Q: The target is a thioesterase family protein from Bacillales: MPEVFATGYLVGLLEWACIQAINPHLDFPRELTLGTHINVSHEAATSPGLEVIVRVKLTKVDGRRLEFEVEANDGIEIISRGTHERFVVDAKRFSEKATSKVNG

The starting nanobody, numbered sequentially along its chain: EVQLVESGGGVVQPGGSLRLSCAASGSDFSLYSVAWYRQAPGKQRELVALILGRRRSYSADSVKGRFTISRVNAKDTVYLQMNSLRPEDTALYYCYMGRLDTYPGPKYWGQGTLVTVSS

A: All structures and effects on binding here are computed, not measured.

Q: What does R99Y do in the binder's CDR3?

A: It is expected to hurt. R99 only grazes the target's loop residues G63 and R64, and the tyrosine variant cannot be placed with confidence. Such light contact leaves the loss unexplained.

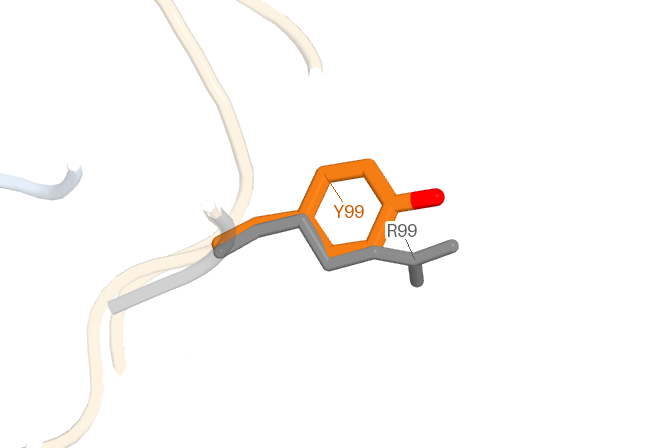
R99Y with no target residue near enough to draw, in close-up colours of gray for old side chains, orange for new and blue for the target. Each close-up shows one of several predicted models, with close polar atoms joined by dashes; only those that persist from model to model count as bonds in the text.

Q: How about G98Y with K107D, both in CDR3?

A: The modelled interaction gets weaker. G98 brushes the target's G63, while K107 forms a salt bridge with the target's D62. The variant has no reliable pose, but aspartate could repel D62 and tyrosine could crowd the loop. Either swap may be responsible.

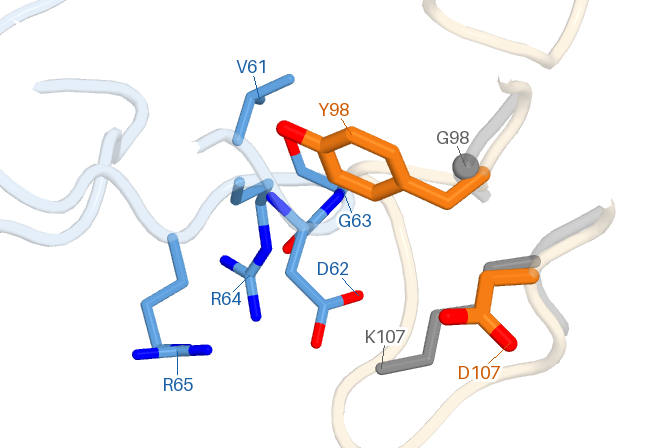
G98Y and K107D laid onto the earlier pose, beside target residues V61 to R65.

Q: And S33N, in CDR1?

A: Predicted affinity is lower. S33 sits at the fringe of the target's V61 and G63. Asparagine may be too large there, though its placement is uncertain.

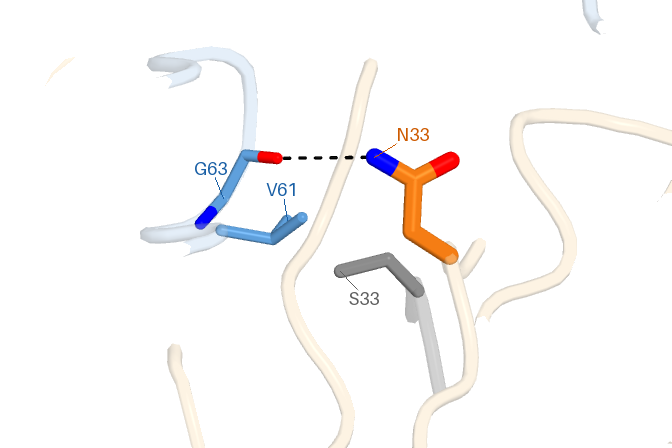
S33N beside the target's V61 and G63.

Q: What about S33G at the same position?

A: This is also expected to hurt, and it yields no dependable pose. Size alone cannot explain losses with both a larger and a smaller residue. Serine may support the binder's own loop shape, which its faint target contacts would not reveal.

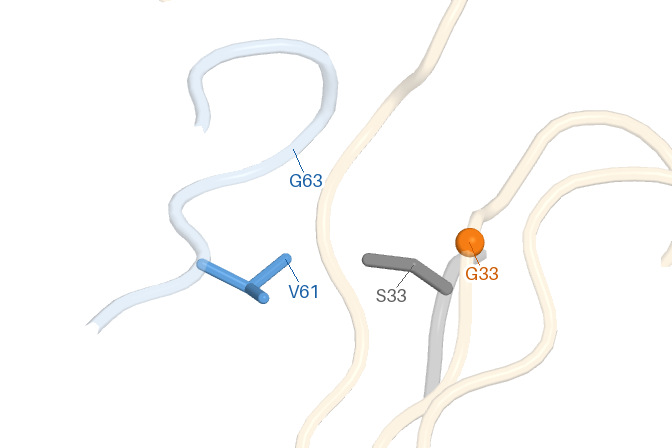
S33G with the target's V61 and G63.

Q: What follows from Y103W in CDR3?

A: Predicted affinity is about the same, so tyrosine stays. Y103 lies against the target's D62, R65 and F87 and hydrogen-bonds to R65. Another aromatic ring might offer similar packing, but the tryptophan variant's pose is unresolved.

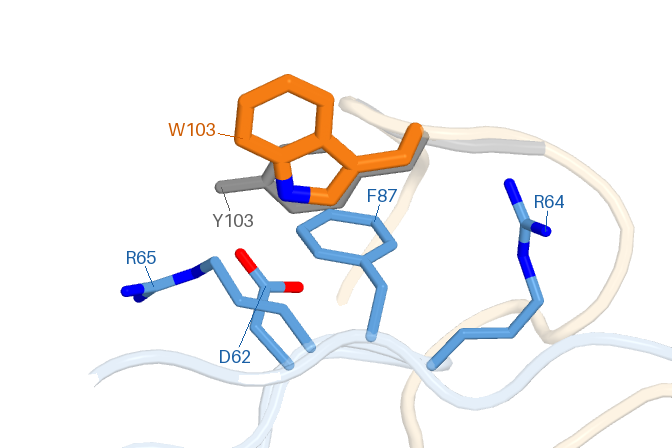
Y103W near the target's D62, R65 and F87.

Q: How does the CDR2 pair L50Q and L52V fare?

A: The modelled interaction weakens. L50 rests on the target's V61, and L52 on the target's L66. Making one leucine polar and shortening the other plausibly erodes this hydrophobic contact, although no trustworthy pose emerges and the effects cannot be separated.

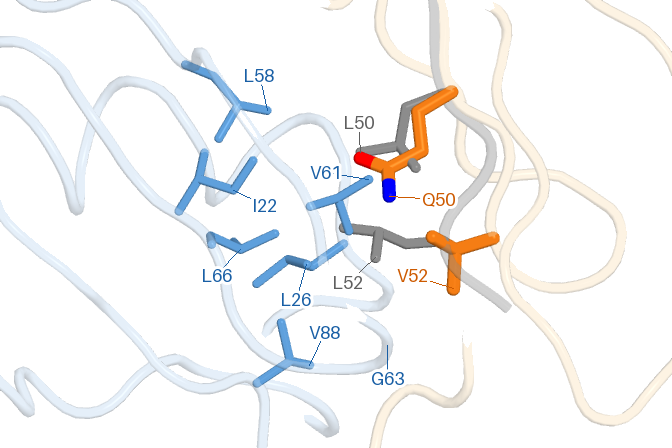
L50Q and L52V laid onto the earlier pose, with the target's L26, V61 and L66.

Q: What about Y58F, also in CDR2?

A: Predicted affinity drops. Y58 packs against the target's H25 and L58. Phenylalanine keeps the ring and lacks only the hydroxyl, so that group seems to matter. The contacts do not say why: Y58 shows no hydrogen bond to the target, and the variant's pose is uncertain.

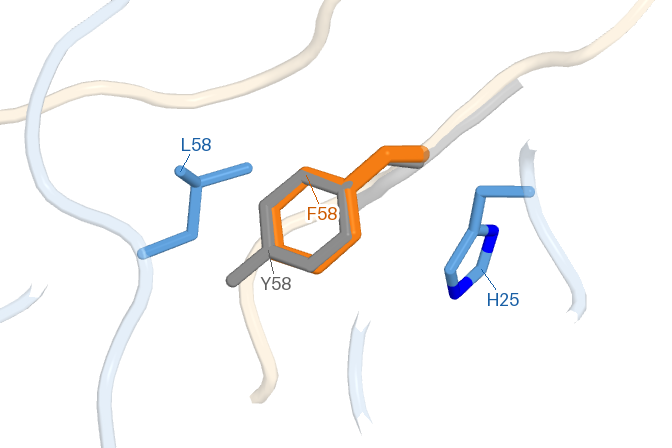
Y58F beside the target's H25 and L58.

Q: What happens with S57P in CDR2 and G98S in CDR3?

A: The pair is expected to help, and it becomes the running best. P57 keeps serine's backbone hydrogen bond to the target's H25. Where glycine merely brushed the target's G63, S98 hydrogen-bonds to that residue's backbone and presses against the target's D62.

CDR2 also rearranges. The binder's R56 gives up its contacts with the target's H25 and L26, while the binder's R55 settles against L26 and forms a salt bridge with the target's E31. Proline may steady this loop and serine may anchor CDR3, but neither can be credited alone.

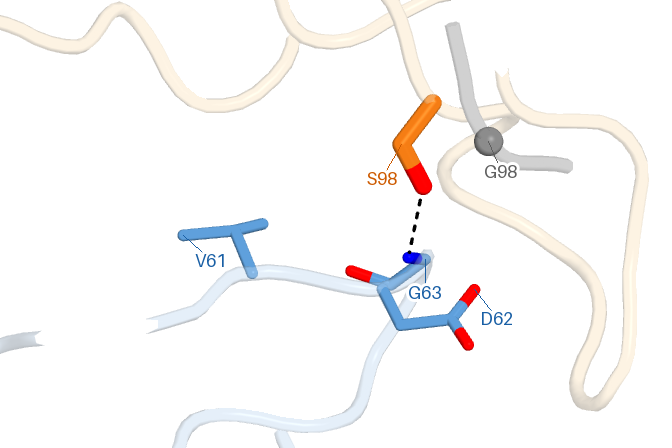
G98S beside the target's V61, D62 and G63.

Q: From there, what do Y58T in CDR2 and R99S in CDR3 do?

A: The modelled interaction gets much weaker, with no credible pose. Threonine has a hydroxyl but no ring to cover the target's H25 and L58. R99 only skims the target's G63, yet replacing it alone was unfavorable earlier, so both swaps could contribute.

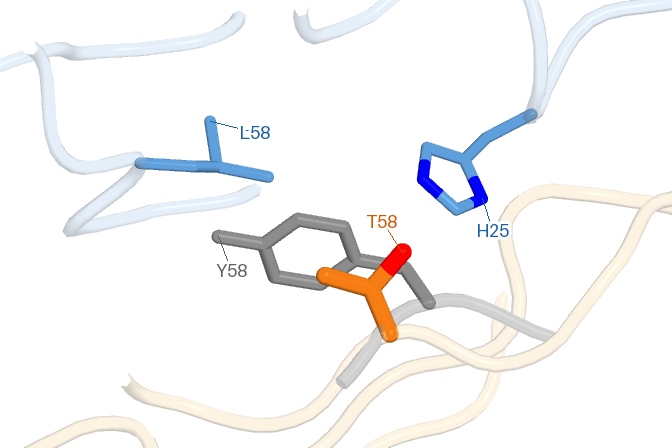
Y58T with the target's H25 and L58.

Q: And R55T in CDR2 with S98K in CDR3?

A: Predicted affinity is far lower. R55 lies along the target's H25 and L26 and pairs with E31, a role for which threonine lacks both reach and charge. Lysine may be too long to mimic the hydrogen bond from S98 to the target's G63 backbone. Without a firm pose, both explanations remain inferences.

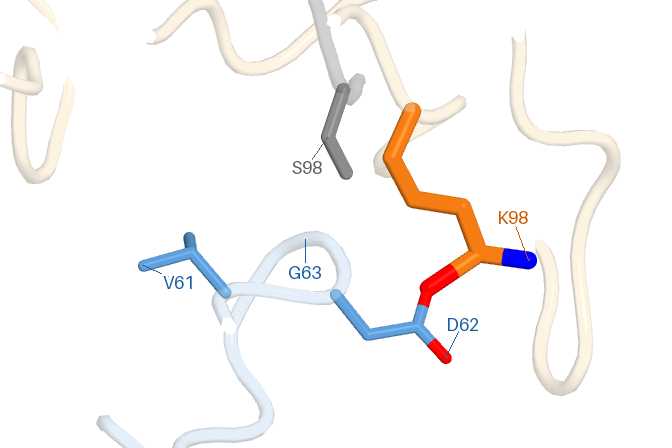
S98K near the target's V61, D62 and G63.

Q: What does the round with R56K in CDR2 show?

A: The modelled interaction is essentially unchanged, and arginine stays. In the running best, R56 hydrogen-bonds to the backbone of the target's P24, whereas K56 just grazes P24 and H25. The binder's Y96 also loses its packing against the target's V61. Both contacts appear dispensable here.

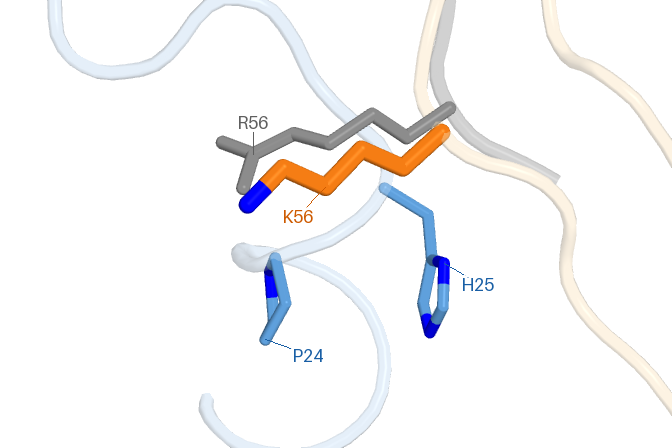
R56K beside the target's P24 and H25.

Q: How about Y58E in CDR2 with Y103D in CDR3?

A: Together they are expected to hurt badly. The swaps remove one ring from the target's H25 and L58, and another from the target's R65 and F87, where tyrosine also hydrogen-bonds to R65. Aspartate might in principle attract R65, but small or flexible acids are probably poor substitutes for broad aromatic surfaces. The variant cannot be positioned reliably.

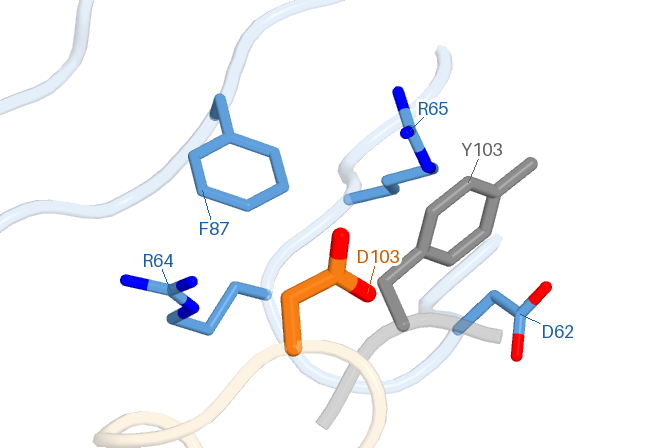
Y103D with the target's D62, R65 and F87.

Q: What comes of R55S and P57T in CDR2?

A: Predicted affinity falls sharply, and the pose is in doubt. Serine cannot reproduce the salt bridge from R55 to the target's E31 and is likely too short for the packing on H25 and L26. Threonine could keep the backbone bond to H25, but lacks proline's rigidity. Each swap's share is unknown.

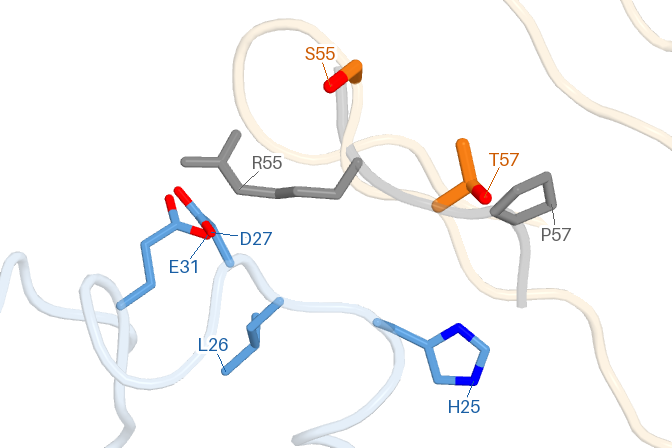
R55S and P57T near the target's H25, L26, D27 and E31.

Q: And L52Y in CDR2 with T102E in CDR3?

A: The modelled interaction gets stronger, making this the running best. By this stage L52 only brushes several target residues, including L26, V61 and L66. Y52 packs against the target's L26 and V88, suggesting that the larger ring fills a loosely occupied hydrophobic patch. T102 grazes the target's G63 and R64, and E102 only G63. The contacts point toward tyrosine, but this round does not isolate it.

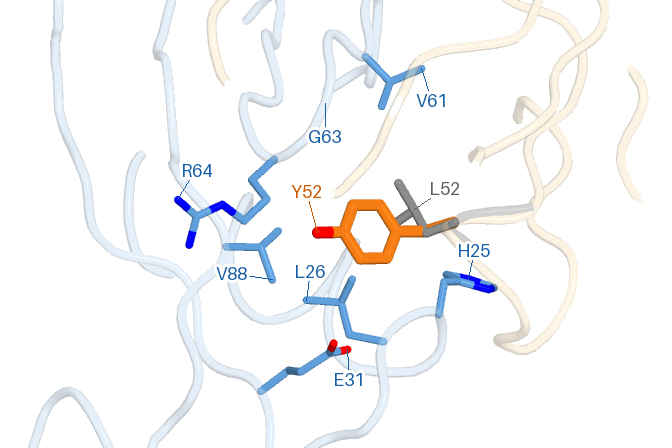
L52Y among the target's L26, V61 and V88.

Q: What about E102K in CDR3?

A: Predicted affinity is higher, and lysine joins the running best. Glutamate skims the target's G63, and lysine skims G63 and R64. No salt bridge appears, so the contacts do not explain the gain. Longer-range electrostatics or a change in loop shape may contribute.

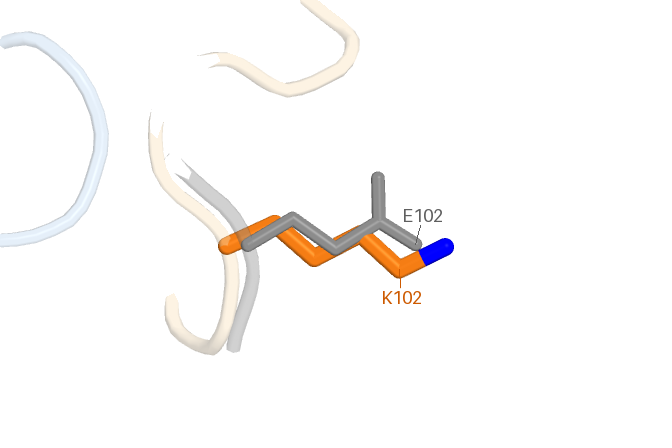
E102K, with no target residue near enough to draw.

Q: How do P57A in CDR2 and S98G in CDR3 fare?

A: The modelled interaction becomes far weaker. A57 retains the backbone hydrogen bond to the target's H25. G98 loses serine's bond to the target's G63 and makes no lasting contact, although the binder's Y96 picks up a bond to that backbone. The lost serine bond, looser loops or both could account for the drop.

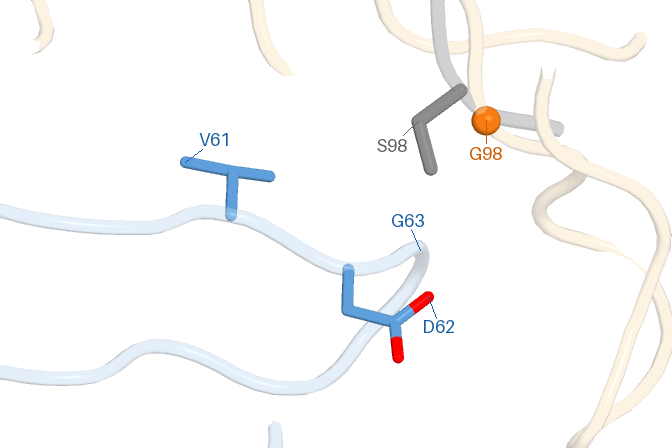
S98G beside the target's V61, D62 and G63.

Q: Which design is best overall?

A: The one carrying L52Y, S57P, G98S and T102K, the last reached by way of glutamate. Its predicted affinity is far higher than the starting design's, and its interface is modelled with confidence.

Its sequence is: EVQLVESGGGVVQPGGSLRLSCAASGSDFSLYSVAWYRQAPGKQRELVALIYGRRRPYSADSVKGRFTISRVNAKDTVYLQMNSLRPEDTALYYCYMSRLDKYPGPKYWGQGTLVTVSS

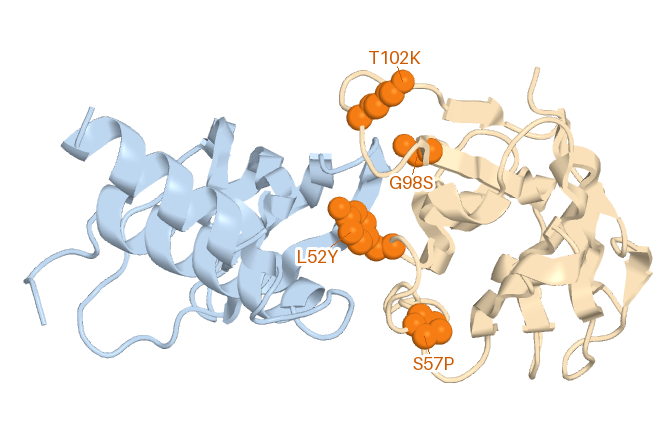
The final complex, with the target pale blue, the binder pale orange and side chains that differ from the start as orange spheres.

Q: What does this target want from a binder?

A: The predictions favor hydrophobic cover over the target's exposed strands and neighboring loop. The binder's framework L47 meets the target's L58 and T59, and the binder's L50 meets V61. Aromatic rings supply much of the rest: Y52 on the target's L26 and V88, Y58 on the target's H25 and L58, and Y103 on the target's D62, R65 and F87. Tryptophan appears tolerated at binder position 103, while position 58 prefers tyrosine even to phenylalanine.

They also favor long, positive side chains facing the target's acids, with R55 at E31 and K107 at D62. Backbone hydrogen bonds complete the site: the binder's Y37 and Y96 reach the target's V61 backbone, the small polar S98 reaches that of G63, and P57 uses its own backbone to bind H25. At the binder's edge, lysine is preferred to glutamate at 102, and S33 and R99 are best kept despite their light contact.

The predictions argue against trading the binder's contact tyrosines for acids or small residues, stripping the charge from R55 or K107, placing bulky side chains at 98, and giving up P57 and S98 together. Most of those cautions come from paired swaps, so they are firmer for the combinations than for any single position.